The target was the ABM domain-containing protein from Roridomyces roridus.

Target sequence: MVYVVIANMYANEGADIEQQLRTKLPELARGFLETEKGTLTWIPLQDTKDPRKWTIFERYENETSFAAHATEEIQAFLIPKIDVTKLELRFYNEL

Starting nanobody, numbered sequentially rather than by an antibody scheme: QVQLVESGGGLVQAGGSLRLSCAASGLTSPPSGVGWFRQAPGKEREFVAAIYRGGTTNYADSVKGRFTISRDNSKNTQYLQMNSLKPEDTAVYYCAAFGFDPSGGYGFRIYWGQGTQVTVSS

Predicted starting complex, target first:
Amino acid sequence: MVYVVIANMYANEGADIEQQLRTKLPELARGFLETEKGTLTWIPLQDTKDPRKWTIFERYENETSFAAHATEEIQAFLIPKIDVTKLELRFYNEL
Amino acid sequence: QVQLVESGGGLVQAGGSLRLSCAASGLTSPPSGVGWFRQAPGKEREFVAAIYRGGTTNYADSVKGRFTISRDNSKNTQYLQMNSLKPEDTAVYYCAAFGFDPSGGYGFRIYWGQGTQVTVSS
Repeated sequence: MVYVVIANMYANEGADIEQQLRTKLPELARGFLETEKGTLTWIPLQDTKDPRKWTIFERYENETSFAAHATEEIQAFLIPKIDVTKLELRFYNEL
Repeated sequence: QVQLVESGGGLVQAGGSLRLSCAASGLTSPPSGVGWFRQAPGKEREFVAAIYRGGTTNYADSVKGRFTISRDNSKNTQYLQMNSLKPEDTAVYYCAAFGFDPSGGYGFRIYWGQGTQVTVSS
């Protein structure tokens, strides 16, 4: 059953941070989809009203595929750029 | 119970150095990363530095070249060497251990220390 992850994040303030996210998240998405067999969907989204609010919509073949995806590289990019106390992951089975 | 205990804070003149330590206990598995955040009065807590299980390090732009994070896994202790300190580095420094928990649906967890004050005088 396809495993879905909704990752909600609140970016640190600053135009530089926003630009880094806007540039890099699509590049990461392409890399994941090209190299990770179990990663079906990885779509970064920015809120239309609050530029600090970001969501990543993720779909995996199974939960194990998500565990294999959650690498140090992703964490090293994101942790410095977000308020880690507001990071929220929600998990679903796709019907 | 997971506990993180910071030490090494204090008062130092601008241009000086301090070394912070963070000893961890109660962790049942190695965290994905450990690091330091800081919070000055009236400001949001901000990222300072992290070292990840595979050895990757990263730093806030404001501290690159001045601060160095390291880890001694045999002691479950991480260190932040802070050189060329500036008054702007004045804050409470918090150590953190963080990562995804594979036993609980891979939710993100973060554990915090109680903080250590660093004051850099001009």

Every structure and outcome here was computed, and none was confirmed by experiment.

## Candidate 1: S29L and F100L

The first candidate paired S29L in CDR1 with F100L in CDR3. S29 had no stable partner, while F100 lay against the target's A70, Q75 and L89. The predicted outcome for binding was essentially no change, so the starting design remained the parent sequence.

L29 found no partner either, and L100 only grazed the target's F66. The contacts did not explain why losing the ring's packing cost so little.

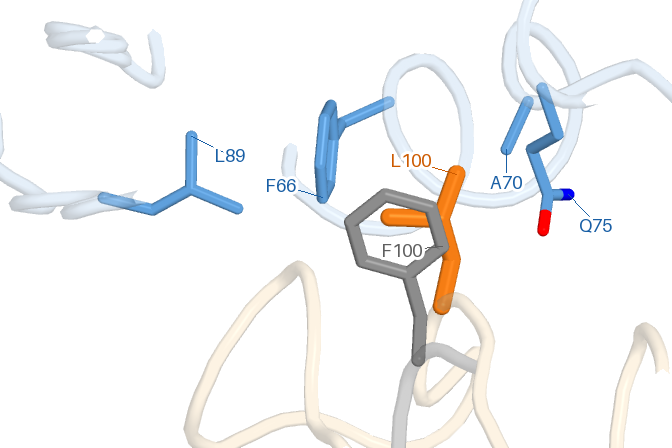
F100L is shown with the old side chain in gray, the new one in orange, and target residues F66, A70, Q75 and L89 in blue. In every panel, a dashed line is a polar contact in that particular model; the text follows the consensus of the predictions, so the two can differ.

## Candidate 2: F98L

Next, F98L replaced a CDR3 ring that only brushed the target's Q75 and I79. Upon this mutation, the complex was predicted to form less readily. L98 kept just a faint contact with target I79. Perhaps the phenylalanine had helped support the loop, as a residue can even with little direct contact.

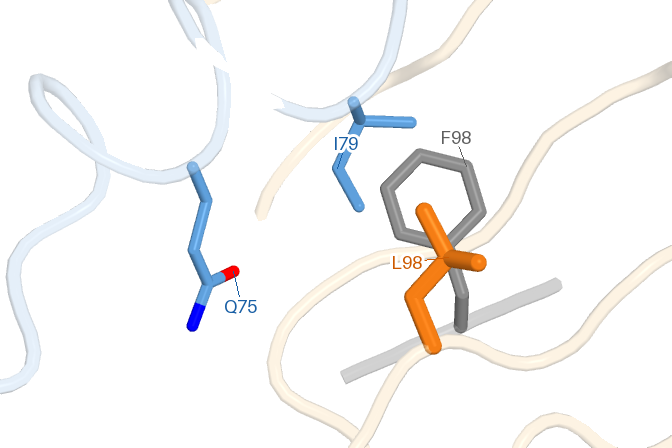
F98L appears beside target residues Q75 and I79.

## Candidate 3: N58A and Y106N

Here N58A in CDR2 came with Y106N in CDR3. N58 had rested on the target's A76 and hydrogen-bonded to its backbone, while Y106 had leaned on target E63, F66 and A67. Due to the pair, the modelled interaction was reinforced, and this became the parent sequence.

A58 still met target A76, and N106 made a backbone-to-backbone hydrogen bond with L89 in a target strand. The binder's T56 also engaged target E72, and its P102 reached target F91. The loops may have settled into a better fit, though neither mutation could be credited alone.

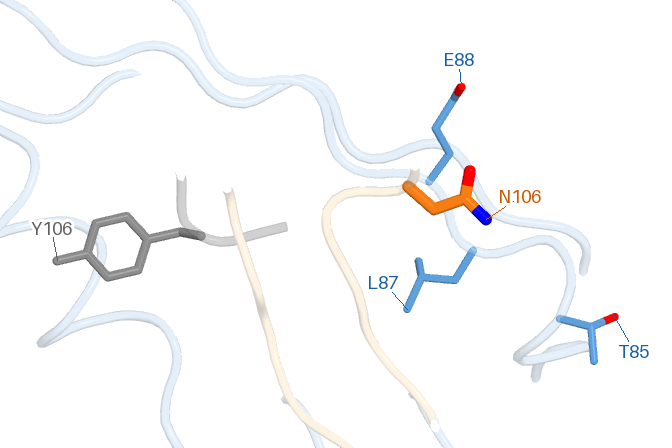
Y106N is shown near target T85, L87 and E88, with the old binder laid onto the new pose.

## Candidate 4: S32I

In CDR1, S32I removed a serine that hydrogen-bonded to the target's Q75. With it, the binder was predicted to rank below the parent sequence. I32 made only glancing contact there. An isoleucine side chain cannot hydrogen-bond, and its branched, nonpolar bulk may have been awkward beside a polar amide.

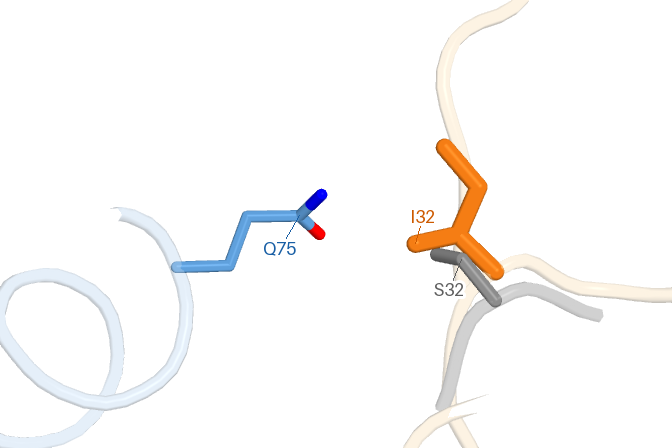
S32I appears with target residue Q75.

## Candidate 5: Y52K

Y52K changed a CDR2 tyrosine that lay across the target's E72, Q75 and A76 and hydrogen-bonded to the Q75 backbone. With lysine present, the binder's hold was expected to loosen greatly. No reliable bound arrangement emerged, so there were no new contacts to read. A flexible, charged chain was probably a poor substitute for a broad ring against this helix.

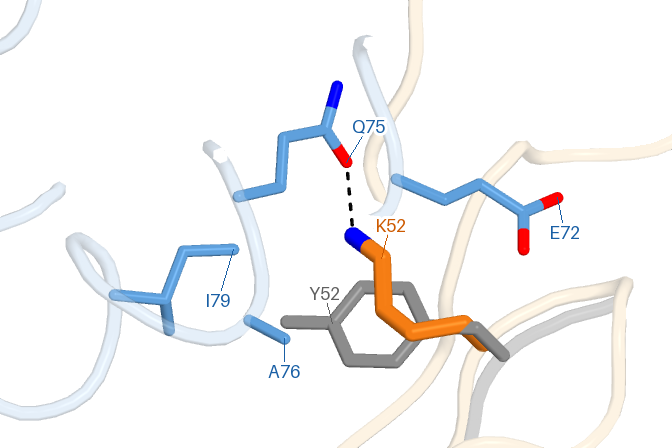
Y52K is shown with target E72, Q75, A76 and I79.

## Candidate 6: G54F and A58F

Two mutations were made in CDR2, G54F and A58F. G54 had a backbone hydrogen bond to the target's E72, and A58 sat against target A76. The predicted outcome for binding was a steep decline.

Both phenylalanines kept those contacts, and F54 added packing against target E72. However, the binder lost the packing of T56 on target E72 and of P102 on target F91, along with N106's bond to target L89. The added bulk plausibly shifted the binder enough to disturb CDR3.

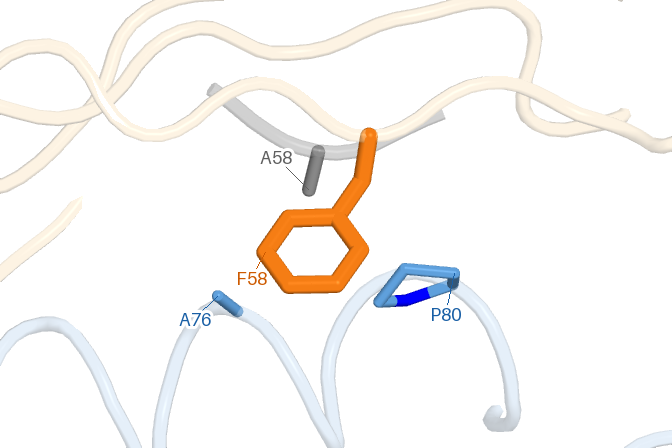
A58F appears beside target A76 and P80.

## Candidate 7: P102I and G107L

P102I and G107L both fell in CDR3, where P102 rested on the target's F91 and G107 skimmed its L89 and F91. Upon these mutations, the complex was predicted to form less readily.

L107 now met target F91, but I102 had no lasting contact. The binder's N106 lost its backbone bond, and its F100 and F108 left target Q75 and I79, respectively. Proline and glycine strongly influence backbone shape, so replacing both may have distorted the loop.

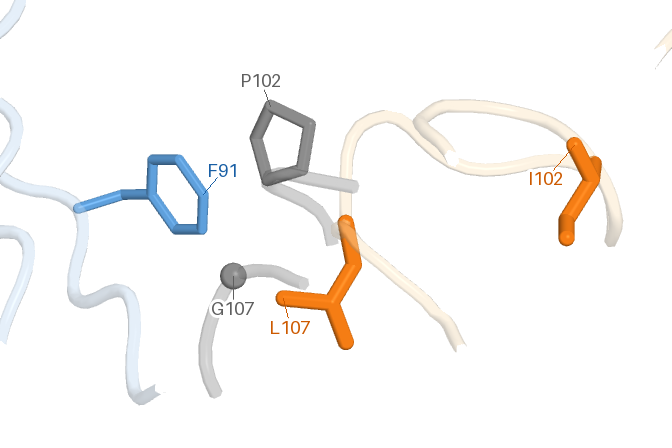
P102I and G107L are shown with target F91, with the old binder laid onto the new pose.

## Candidate 8: G55L, G107I and I110S

This candidate combined G55L, G107I and I110S. G55 had lightly touched target E72, G107 had skimmed target L89 and F91, and I110 had pressed on target V84. The modelled interaction was largely undisturbed by the three, and the parent sequence stayed.

L55 and S110 only grazed their partners, and I107 had none. The binder's S32 and T56 lost hydrogen bonds, and its E44 neared the like-charged target E13. New packing by the binder's F98 and F100, on target I79 and F66, may have compensated.

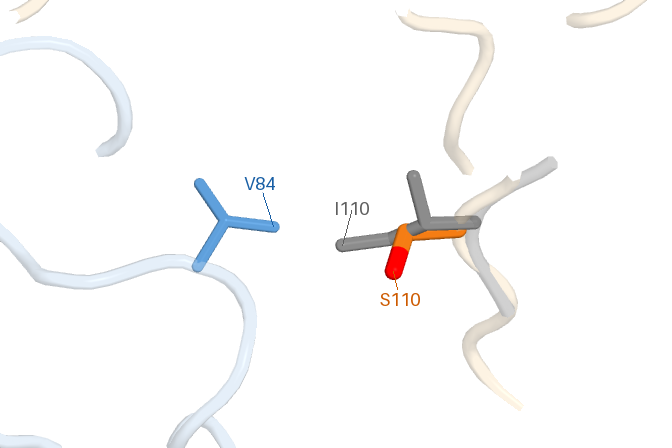
I110S appears beside target V84.

## Candidate 9: Y52F, G54L and G105D

Then came Y52F, G54L and G105D. Y52 had covered the target helix and bonded to its Q75 backbone, G54 had bonded to target E72, and G105 had no regular partner. With these mutations, the binder was predicted to rank above the parent sequence, and it took over that role.

F52 kept the ring's packing without the hydrogen bond, and the binder's S32 also lost its bond to target Q75. L54 kept the backbone bond and added packing against target E72, while D105 just reached target R90. That packing, or an acid near an arginine, might have helped, but the effects could not be separated.

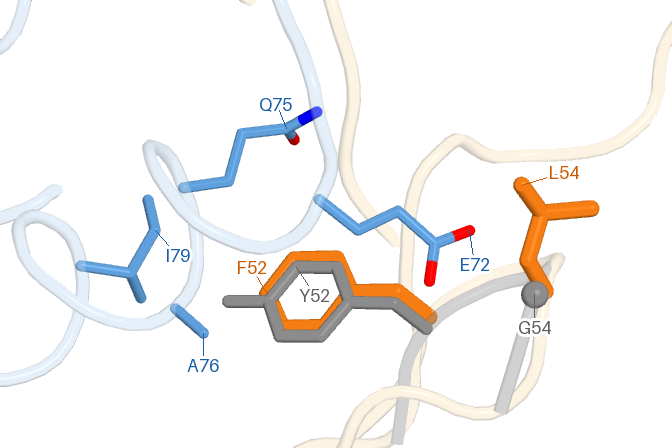
Y52F and G54L are shown with target E72, Q75, A76 and I79.

## Candidate 10: L54R and T56Y

L54R and T56Y altered two residues that lay against the target's E72 and made backbone hydrogen bonds to it, with T56 adding a side-chain bond. With both mutations present, the binder's hold was expected to loosen.

R54 kept the leucine's contacts but formed no salt bridge. Y56 lay against target E72 and E73 without the threonine's hydrogen bonds. The large ring may have kept the loop's backbone from closing around the glutamate.

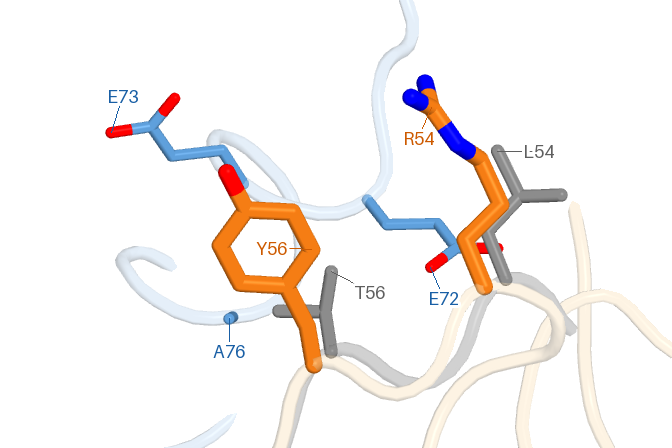
T56Y and L54R appear with target E72, E73 and A76.

## Candidate 11: A58S and D105F

The next mutations were A58S, where alanine sat on target A76, and D105F, where aspartate brushed target R90. The computed outcome for binding was a decline.

S58 kept the packing and gained a hydrogen bond to the backbone of target A76, while F105 scarcely met the arginine. Burying a polar group may have cost more than the bond returned, or the negative charge may have been missed.

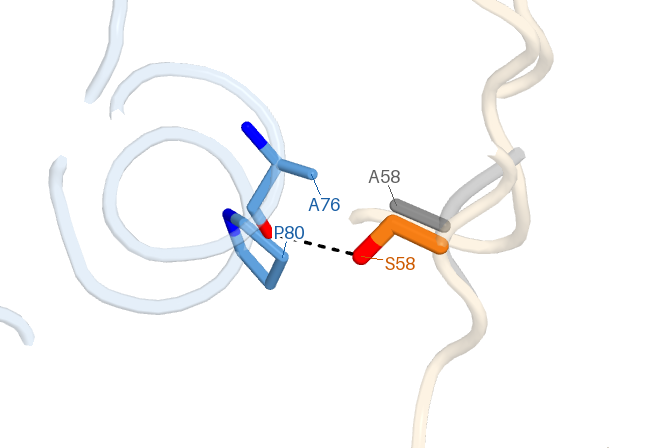
A58S is shown beside target A76 and P80.

## Candidate 12: F52W

F52W enlarged the ring lying on the target's E72, Q75 and A76. Upon this single mutation, the complex was predicted to form more readily, and W52 entered the parent sequence.

The tryptophan kept those contacts, extended to target I79 and hydrogen-bonded to target Q75. An indole offers both a wide flat face and a hydrogen-bond donor, which likely suited this partly polar, partly hydrophobic stretch of helix.

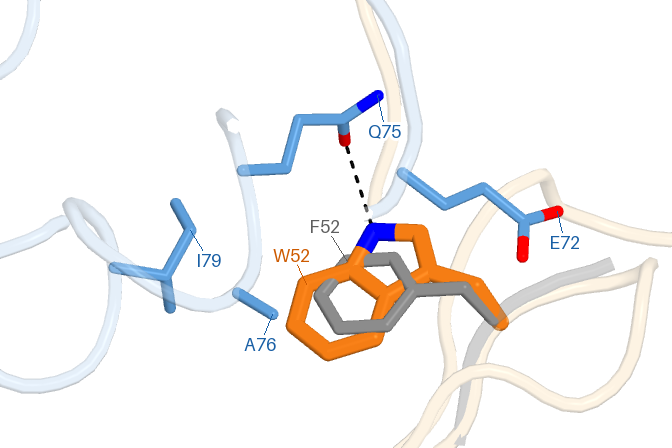
F52W appears with target E72, Q75, A76 and I79.

## Candidate 13: S29I and W52F

S29I changed a residue with no stable target contact, while W52F removed the tryptophan spanning target E72, Q75, A76 and I79. Due to these mutations, the modelled interaction was undermined.

F52 lost the reach to target I79 and the bond to target Q75, although the binder's N106 gained contact with target E88. Since I29 remained unengaged, the smaller ring was the likelier cause.

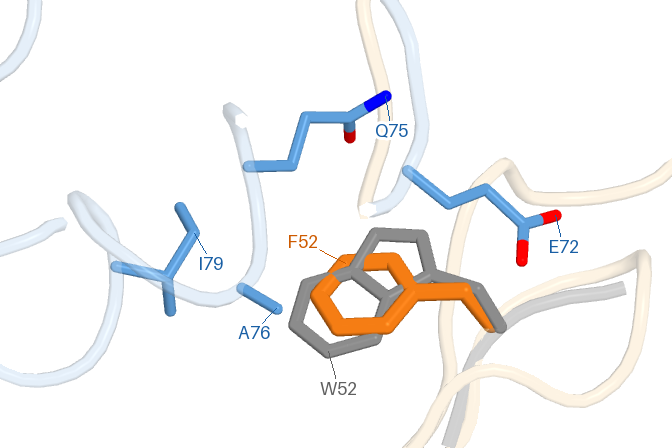
W52F is shown with target E72, Q75, A76 and I79.

## Candidate 14: W52F, S103R and G107P

Here W52F was joined by S103R and G107P. W52 had spanned the target helix, S103 had no steady partner, and G107 had skimmed target L89 and F91. With all three, the binder was predicted to rank below the parent sequence.

F52 kept the packing but not the hydrogen bond, and R103 stayed free. P107 settled against target L89 and F91, yet the binder lost N106's backbone bond, P102's contact with target F91 and F100's with target Q75. Proline may have forced an unfavorable shape on CDR3.

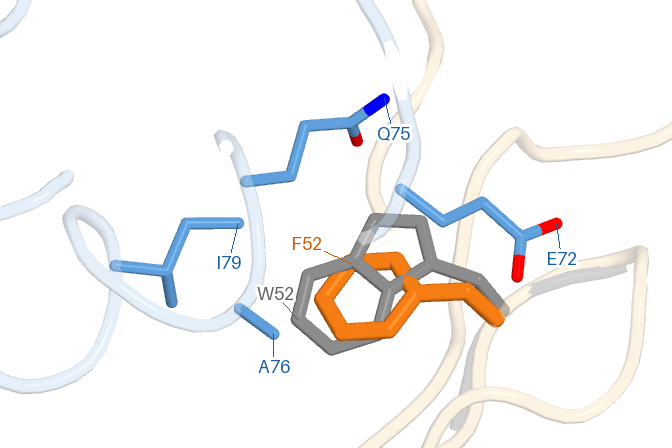
W52F appears among target residues E72, Q75, A76 and I79.

## Candidate 15: S29I, W52F and G107P

S29I, W52F and G107P together replaced the unengaged serine, the tryptophan on the target helix and the glycine near target L89 and F91. With this set present, the binder's hold was expected to loosen sharply.

I29 found no partner, F52 lacked the hydrogen bond, and P107 again met the strand as the binder's N106 lost its backbone bond. The binder's F100 traded target Q75 for F66. Loop strain was again plausible, but the contacts did not explain the larger drop.

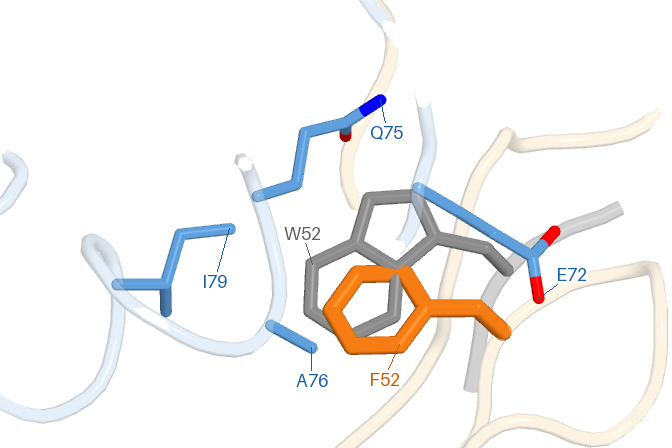
W52F is drawn beside target E72, Q75, A76 and I79.

## Candidate 16: I110V

One mutation, I110V, shortened a CDR3 side chain resting on the target's V84. The predicted outcome for binding was no real change, and the parent sequence kept I110. Valine held the same contact, while the binder's F100 gained one with target F66. The smaller hydrophobic group apparently sufficed.

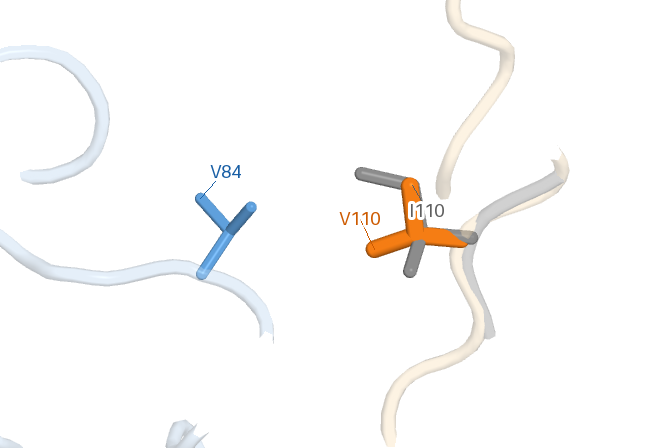
I110V appears with target V84.

## Candidate 17: F100G and N106S

F100G removed the ring lying on target A70, Q75 and L89, and N106S changed the residue bonded to the backbone of target L89. Upon these mutations, the complex was predicted to form less readily.

G100 made no lasting contact, and S106 merely brushed target F91. The binder's P102 and F108 also left target F91 and I79, respectively. A more flexible, less anchored CDR3 may have slipped along the strand, though the blame could not be divided.

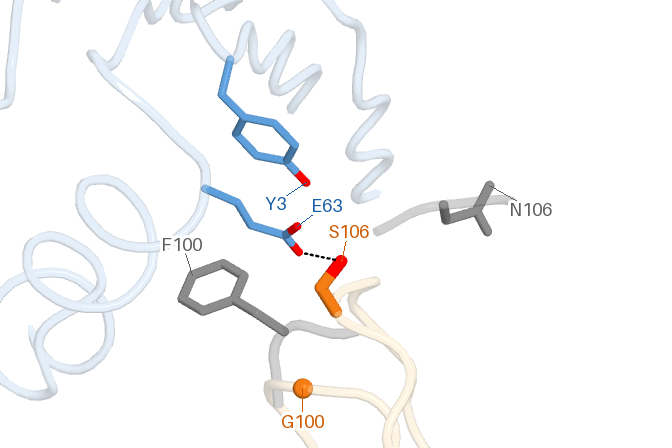
N106S and F100G are shown near target Y3 and E63, with the old binder laid onto the new pose.

## Candidate 18: T56A

T56A trimmed a threonine that lay against the target's E72 and hydrogen-bonded to it through both backbone and side chain. The modelled interaction was essentially undisturbed by this mutation, which was not carried forward.

A56 kept the packing and the backbone bond, and the binder's G55 added its own backbone bond to target E72. The hydroxyl seemed dispensable while the backbone could still cradle the glutamate.

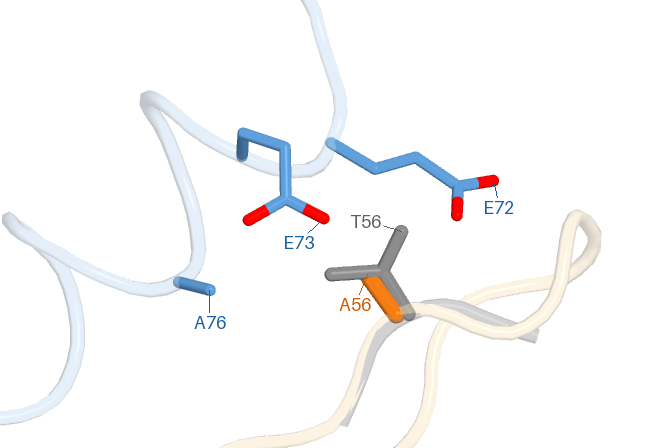
T56A appears with target E72, E73 and A76.

## What the predictions favored

The best design overall was candidate 12, predicted to bind far better than the starting nanobody and with a confidently modelled interface. Relative to the start, it carried Y52W, G54L, N58A, G105D and Y106N.

Final sequence: QVQLVESGGGLVQAGGSLRLSCAASGLTSPPSGVGWFRQAPGKEREFVAAIWRLGTTAYADSVKGRFTISRDNSKNTQYLQMNSLKPEDTAVYYCAAFGFDPSGDNGFRIYWGQGTQVTVSS

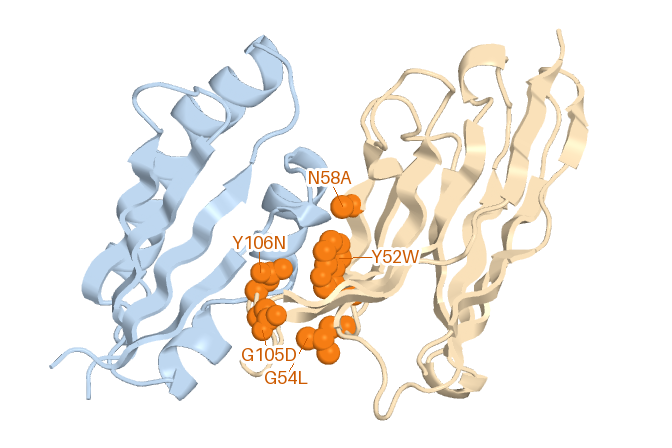
The whole final complex is shown with the target in pale blue, the binder in pale orange, and side chains that differ from the start as orange spheres.

Along the target helix from E72 to I79, the predictions favored an aromatic ring at binder position 52, with tryptophan the best of those tried. The binder's R53, L54 and T56 held target E72 through backbone hydrogen bonds, and a small residue served at 56. Leucine at 54 and alanine at 58 were favored too, although each arrived with other mutations.

On the target strand, the favored CDR3 bonded N106 to target L89 and D105 to target R90 through the backbone, with P102 against target F91. The binder's F100 and F108 added aromatic packing, and phenylalanine was preferred to leucine at 98. Its F47 covered target I79 and P80, while its F37, I110 and W112 gathered around target V84, with valine acceptable at 110.

The predictions argued against lysine at binder position 52, isoleucine at 32, paired phenylalanines at 54 and 58, and arginine at 54 with tyrosine at 56. Combinations placing leucine or proline at 107 also fared poorly despite their new contacts. Every candidate that lost the backbone bond to target L89 was predicted to bind worse, so the favored designs added packing while leaving that bond intact.